# Minibinder designs against a PadR-like transcriptional regulator

The target is a transcriptional regulator PadR-like family protein.

Target sequence: MSLRHAVLAALIQGEASGYELTKRFDVGVANFWHSRPQQLYAELTRLHGEGLVRATEVVQESRPNKRLYALTDTGTRALVDFAAGPLRPTNLRDELTVAVQCADVVEPDALLGHLGRRAEEAGRKLAALRRTETSILSGRDEEEFVRTTGHLGPYLTCRRGIRYEADTQEWCEWAAGLIRAKRRATRPS

Starting binder: DEEEIEDEMNELFNDMFEKMAKFLEDFKKNDGDPSKLDKAMEEFMEKNLGDEFEKFDKLFEKAFGQ

Modelled complex:
């Protein structure tokens, strides 16, 4: 129920370097499991120490050595047991939503700033998720992809991330629009 | 550029991984209490990996920020 299963899930589609794992977390699994980089790193190391993740150093001729992380058989079984077992309901905690609920007592410029920054972040994440979607589909339409793929899980979660960020961006822009409209309606002429 | 940032991130990950793996090995070798592991790891990272995490944050911003 913790970060550990999110890390294991990020490795289900294959081994990853630290850079690639960070990338998968920025736009993939992290859409559903927000954590600080320190927590991701500590959990990865803990999973390696427990035998759920293996790490292999790769010597490269013209580039620095790197370390590839992958699921062990034990790690895969732990992930399967998690996915097949009872799942906790989502417990959404969103400071932005709390701040917006205070719209009648907070200076409009502060909320407009928060909403603007989140909309920009949503746009960045959405663009990255669409690139991931394109990479997963690899030139296929959805019908052909589903028929031929071994990567259905990553596609489903990628598409959920796209819906989430697109909806968040739309909500931020809509809410900001209403805040601006309210401000104009209450200004002295 | 991106390849250079990727290489720097992978080197940083590798260095931090080696240090943390050594810490965990020593923790187990010294019969460390498993119930205290989370706190001990946090203290180790705070005392020994602060510069590495600062580097990571800068690289992350370059690679995935703007």

All structures and binding outcomes here are computed, and none has been measured.

## Binder helix 1 and its target partners

Applied to the starting binder, F17E/M20Q is predicted to be strongly detrimental to binding. Binder Phe17 lies against target His48, Ala55, Arg67 and Tyr69, of which Glu17 keeps only Arg67 and Tyr69. Binder Gln20 retains methionine's contact with target Thr45 and hydrogen-bonds to Tyr41. The new polar groups probably repay little of the lost hydrophobic contact. The starting binder remains the current lead.

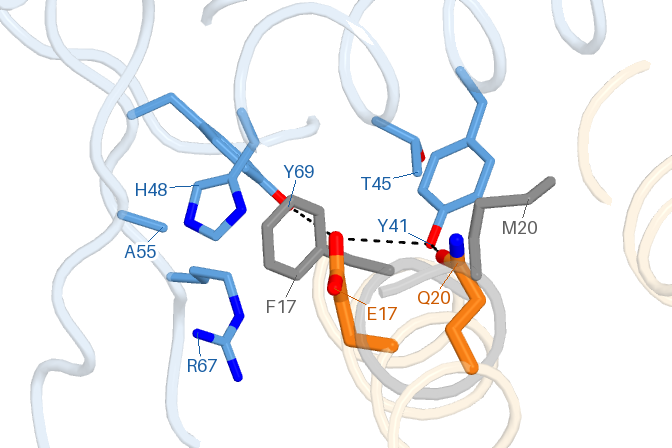
F17E/M20Q near target Tyr41, Thr45, His48, Arg67 and Tyr69, with old side chains gray, new ones orange and target residues blue. The close-ups each come from a single predicted structure, whose polar contacts are dashed; the description keeps to bonds found in a majority of the models.

With D7R/N10Y, modelled binding drops sharply. In the current lead, Asp7 forms a salt bridge with target Arg63, and Asn10 hydrogen-bonds to target Ser17 and the backbone of Gly18 and Tyr19. The new design cannot be placed reliably, so charge repulsion and crowding are only plausible explanations.

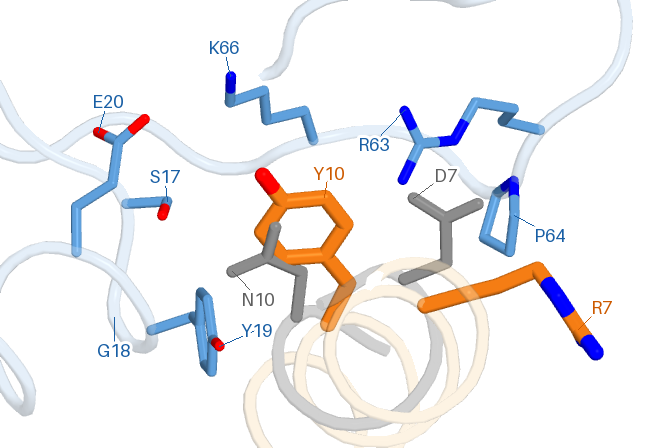
D7R/N10Y with target Ser17, Gly18, Tyr19 and Arg63.

E3F/M16P is flagged for a large predicted affinity loss. The replacements remove binder Glu3, which pairs with target Arg63, and Met16, which rests against target Tyr41. No dependable binding geometry emerges, though proline may well distort helix 1.

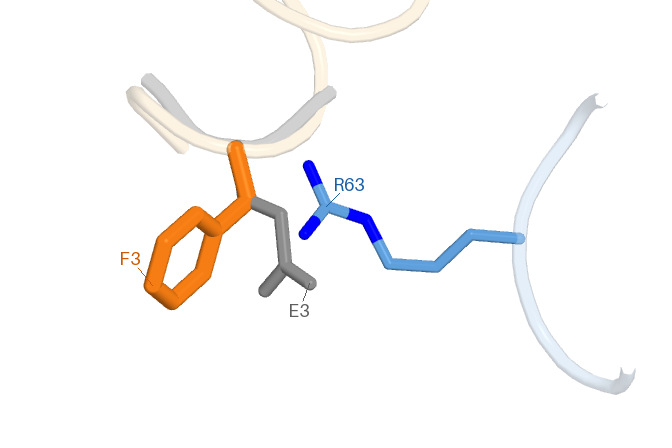
E3F beside target Arg63.

## The target's Tyr19 region and its neighbours

N10Q/F56W is predicted to be detrimental to binding. Binder Gln10 still touches target Lys66 but loses asparagine's hydrogen bonds to Ser17, Gly18 and Tyr19. Binder Trp56 keeps phenylalanine's contact with target Pro37 and adds Gln38. The likelier culprit is glutamine, whose extra carbon may misplace the amide.

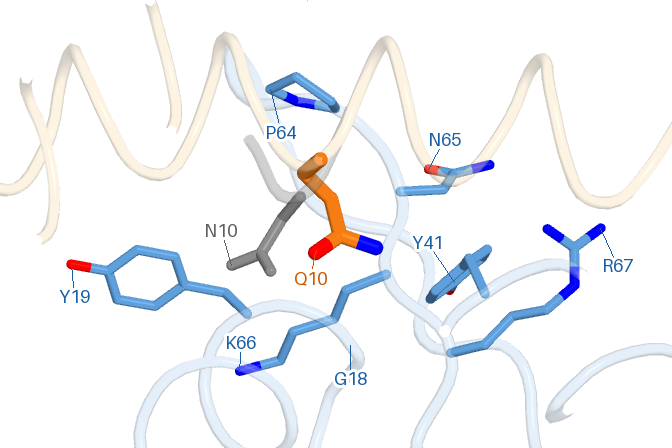
N10Q with target Gly18, Tyr19 and Lys66.

With E2V/E6A, modelled binding holds steady. Binder Val2 only grazes target Tyr19, where glutamate made a hydrogen bond. Binder Ala6 stays against that ring but gives up the salt bridge to target Arg63. Both polar links appear dispensable, and the current lead is unchanged.

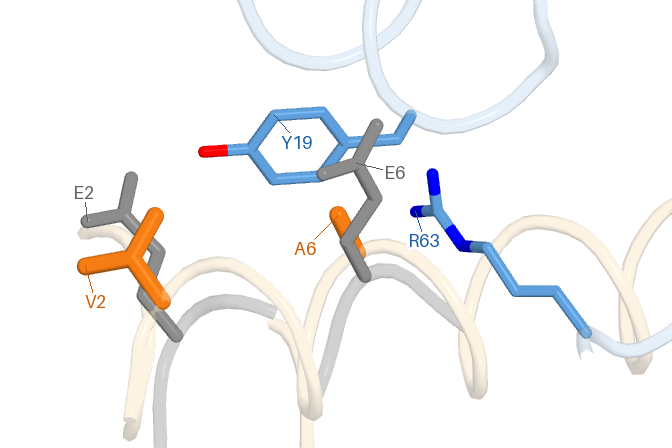
E2V/E6A with target Tyr19 and Arg63.

E6Y/E11D is flagged for a steep fall in predicted affinity. In the current lead, Glu6 meets target Tyr19 and Arg63, while Glu11 leans on target Pro64. The new complex is too uncertain to interpret. Since alanine is tolerated at position 6, tyrosine's bulk is a more plausible problem there than the missing charge.

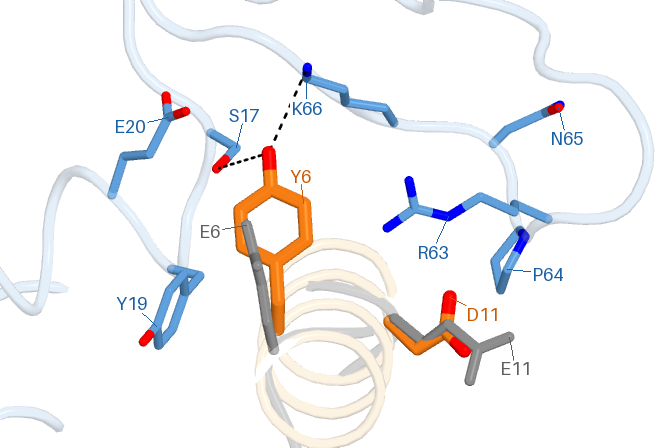
E6Y/E11D with target Tyr19, Arg63 and Pro64.

F13W/F60Y is predicted to be neutral for binding. Binder Trp13 keeps phenylalanine's contacts with target Gly18, Tyr41 and Tyr69, reaches Leu40 and Leu44, and hydrogen-bonds to Tyr69. Binder Tyr60 stays beside target Thr22 and now hydrogen-bonds to Asp26. The larger rings fit, but the added contacts bring no evident benefit, so neither is kept.

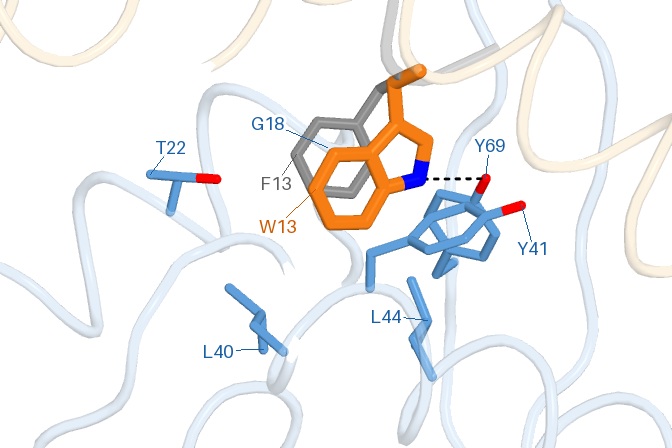
F13W with target Gly18, Leu40, Tyr41, Leu44 and Tyr69.

With E3K/M41Q, computed binding stays about level. Binder Lys3 loses the salt bridge to target Arg63. On helix 2, Gln41 preserves methionine's contacts with target Ala42 and Arg46 and adds hydrogen bonds to Thr45, Arg46 and the Ala42 backbone. The effects may cancel, or both may be small.

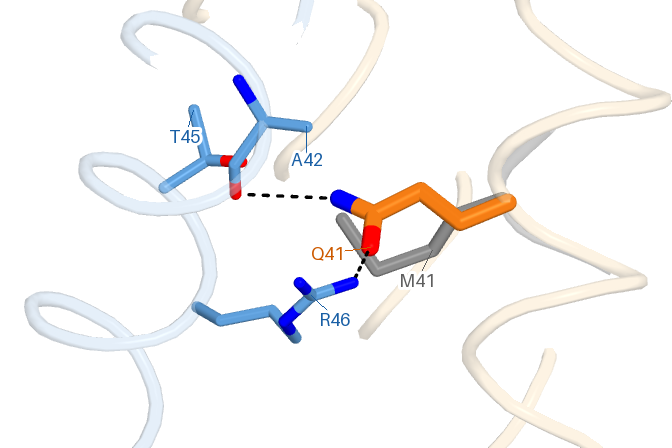
M41Q with target Ala42, Thr45 and Arg46.

## The target's Arg63 loop and Tyr41 helix

E6P/D7R is flagged for a large predicted affinity loss. Binder Pro6 still touches target Tyr19, but Arg7 puts a positive charge beside target Arg63. The salt bridges from binder positions 3, 6 and 7 to that arginine all disappear. Repulsion would fit both Arg7 designs, although proline could also disturb the helix.

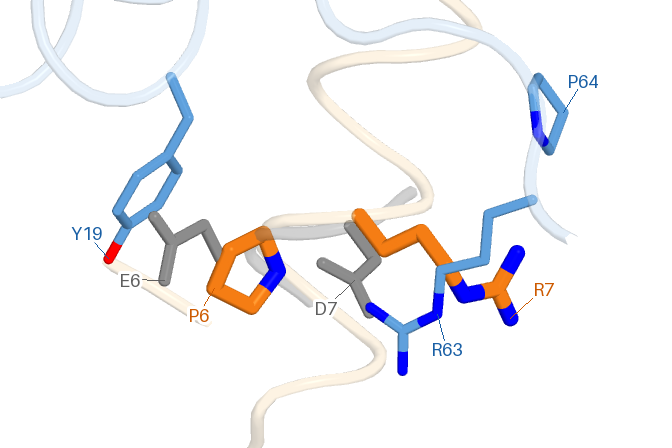
E6P/D7R with target Tyr19, Arg63 and Pro64.

M16L/G65Q is predicted to leave binding much as it is. Binder Leu16 lies against target Tyr41 as methionine does, though the backbone hydrogen bond is lost. Binder position 65 makes no lasting contact with either side chain. Hydrophobic cover seems sufficient at position 16, and the current lead stands.

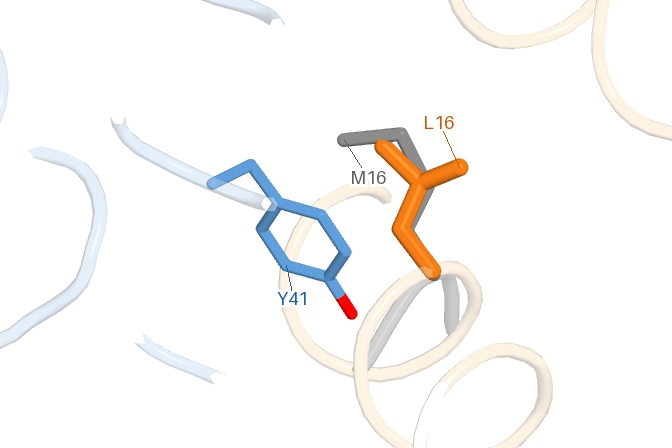
M16L against target Tyr41.

With E18D/F53I, modelled binding rises. Binder Asp18 keeps the salt bridge to target Arg67 and, being shorter, no longer crowds the negative charge of target Glu57. Binder Ile53 retains target Gln38 but lets go of Tyr41. Nearby, binder Asn14 moves its hydrogen bond from target Arg67 to Tyr69. Reduced repulsion may help, but the Glu57 encounter also vanishes in designs that do not improve, so the cause is unresolved. Both replacements carry forward in the new current lead.

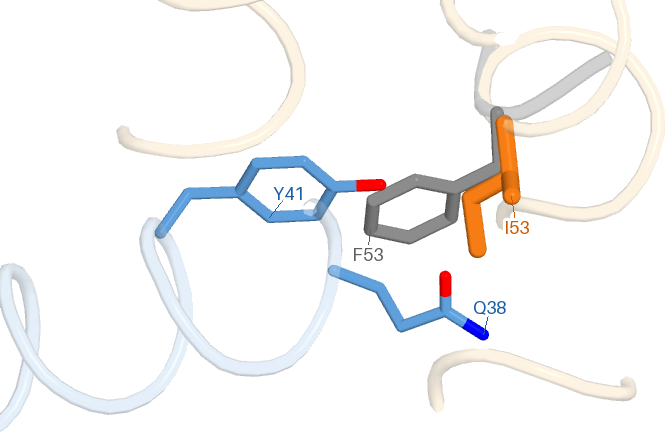
F53I with target Gln38 and Tyr41.

Applied to this lead, N10Q/A21M is predicted to be strongly detrimental. Binder Gln10 again loses the hydrogen bonds to target Ser17, Gly18 and Tyr19, and merely rests against Tyr19. Binder Met21 reaches target Thr45 and His48, where alanine only brushed Thr45, while binder Leu24 loses its Thr45 contact. The repeated result with glutamine suggests that length matters at position 10.

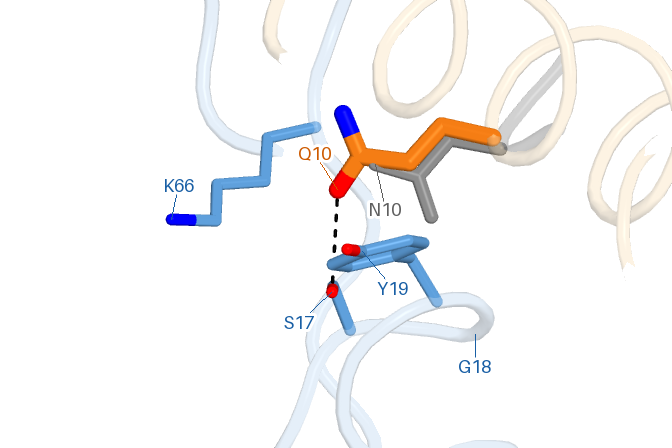
N10Q with target Ser17, Gly18 and Tyr19.

With E6D/F17G, computed binding falls steeply. Binder Asp6 stays near target Tyr19 without pairing with Arg63. Glycine removes the binder ring that, in the current lead, covers target Leu44, Thr45, His48 and Tyr69. The emptied site and glycine's poor fit in helices probably dominate, since the Ala6 design tolerates losing the same salt bridge.

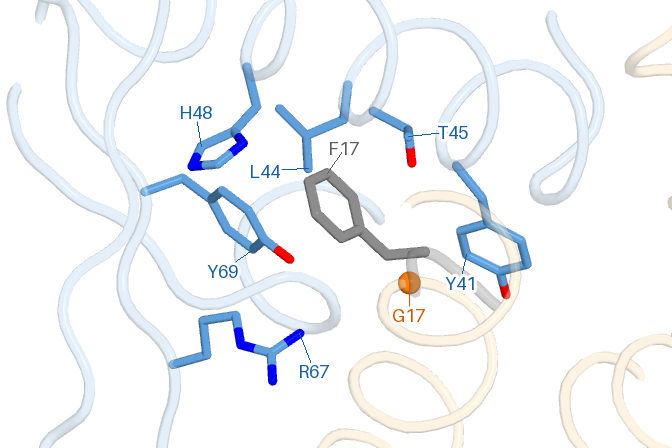
F17G with target Leu44, Thr45, His48 and Tyr69.

## Both binder helices along the target's helical face

M41I/F60L is flagged as making little predicted difference to affinity. Binder Ile41 only skims target Ala42 and Arg46, which methionine contacts more fully. Binder Leu60 loosens phenylalanine's hold on target Thr22 and loses Asp26, while binder Phe64 picks up Thr22. These helix 2 positions appear forgiving, and the current lead stays.

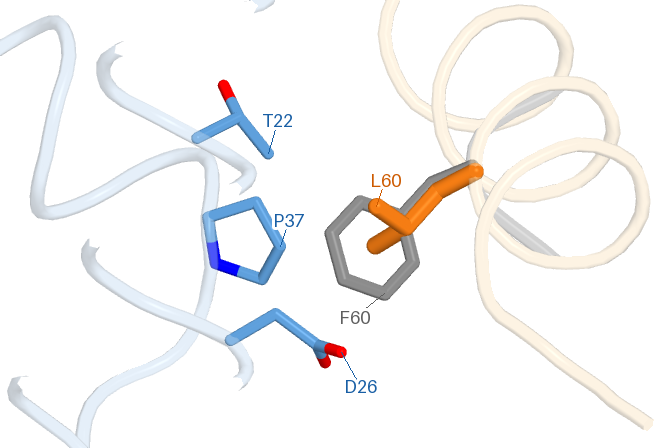
F60L with target Thr22, Asp26 and Pro37.

D18Y/M45I is predicted to be detrimental to binding. Binder Tyr18 forfeits the salt bridge to target Arg67 and finds no stable partner. Binder Ile45 keeps target Gln38 but loses Ala42. The neutral M41I/F60L design also loses that Ala42 contact, making the missing acid the likelier cause.

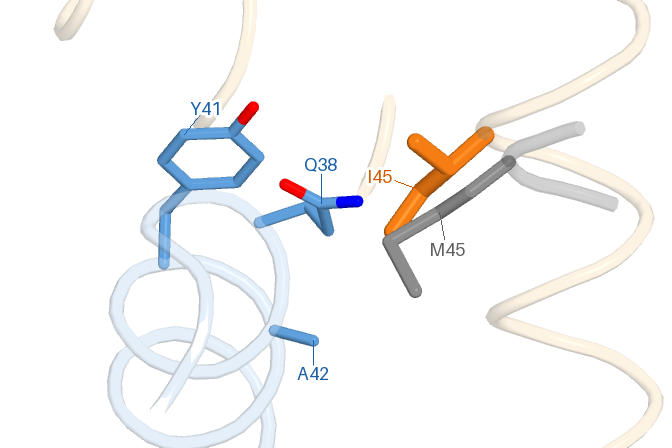
M45I with target Gln38, Tyr41 and Ala42.

With E3Q/F17Y, modelled binding drops. Binder Gln3 touches target Arg63 without a salt bridge, and binder Glu6 loses its bridge too. Binder Tyr17 keeps the ring's contacts and adds a hydrogen bond to target His48. Burying a hydroxyl or weakening the attraction to Arg63 could be responsible, but the contacts do not settle which.

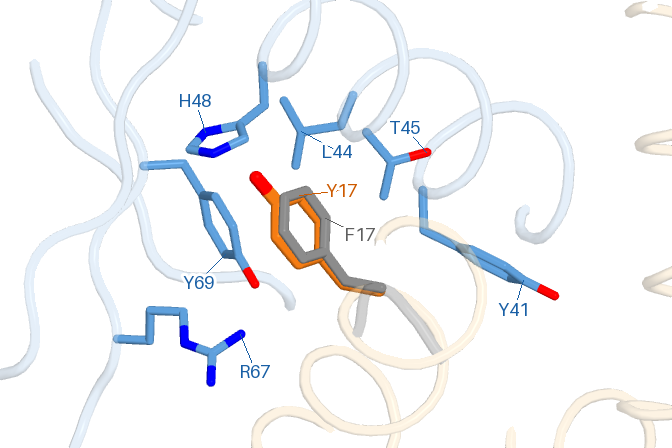
F17Y with target Leu44, Thr45, His48 and Tyr69.

N10D/M16I is flagged as roughly neutral for predicted affinity. Binder Asp10 keeps the hydrogen bonds to target Ser17 and the Tyr19 backbone, losing the one to Gly18. Binder Ile16 covers target Tyr41 as methionine does. Aspartate has asparagine's length, which may explain why it is tolerated where glutamine designs suffer. Neither replacement is kept.

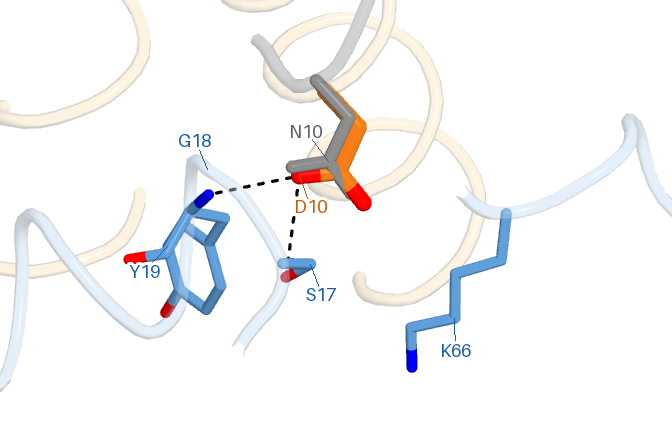
N10D with target Ser17, Gly18 and Tyr19.

F17I/F64M is predicted to be beneficial for binding. Binder Ile17 keeps target Leu44 and gains Tyr41, leaving Thr45, His48 and Tyr69. Binder Met64 retains target Lys23 but gives up Tyr19, which binder Phe60 now contacts. Binder Met20 also settles against target Tyr41. The smaller hydrophobic side chains may let the helices seat better, though neither replacement can be credited alone. Both enter the current lead.

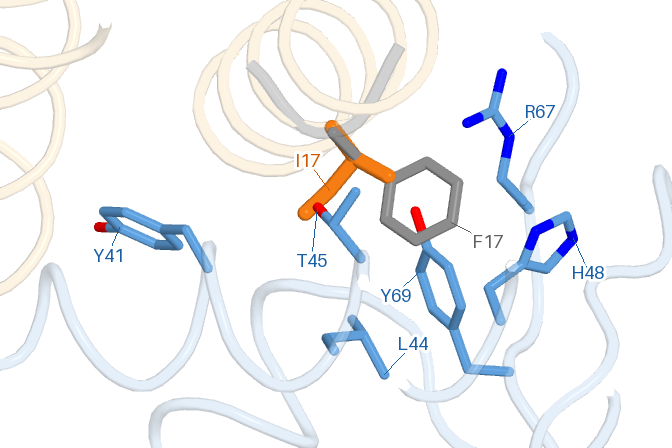
F17I with target Tyr41, Leu44, Thr45, His48 and Tyr69.

## The whole interface

The best design combines F17I/E18D/F53I/F64M and is predicted to bind far better than the starting binder, with a confidently modelled interface.

Final binder: DEEEIEDEMNELFNDMIDKMAKFLEDFKKNDGDPSKLDKAMEEFMEKNLGDEIEKFDKLFEKAMGQ

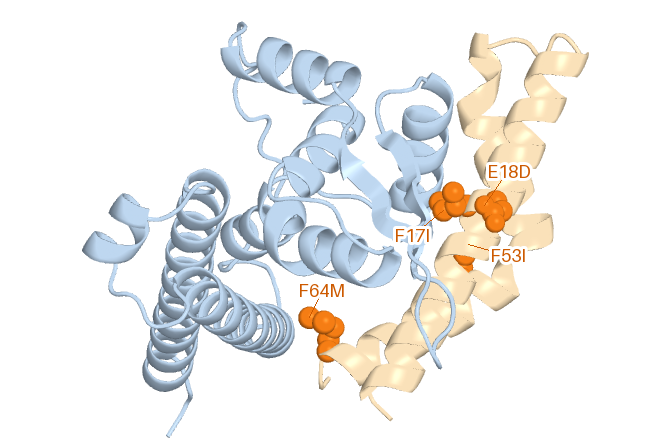
The final complex, with the target pale blue, the binder pale orange and side chains that differ from the start as orange spheres.

The predictions favor a hydrophobic centre around target Tyr41 and Leu44, supplied by binder positions 13, 16, 17 and 20. Position 13 accepts phenylalanine or tryptophan, and position 16 methionine, leucine or isoleucine. Position 17 appears to need a nonpolar side chain such as isoleucine or phenylalanine.

They also favor a short polar residue, asparagine or aspartate, at binder position 10 to meet target Ser17 and the neighbouring backbone. Acids at binder positions 7 and 18 complement target Arg63 and Arg67, while those at 2, 3 and 6 seem more expendable. Helix 2 allows more variety, with the best design using Ile53 against target Gln38 and Tyr41, and Phe60 and Met64 around target Lys23.

The predictions argue against proline within helix 1, bulk at binder position 6, arginine at 7, longer side chains at 10, tyrosine at 18, and glycine, glutamate or tyrosine at 17. Each of these was tried alongside another replacement, so its individual effect remains an inference.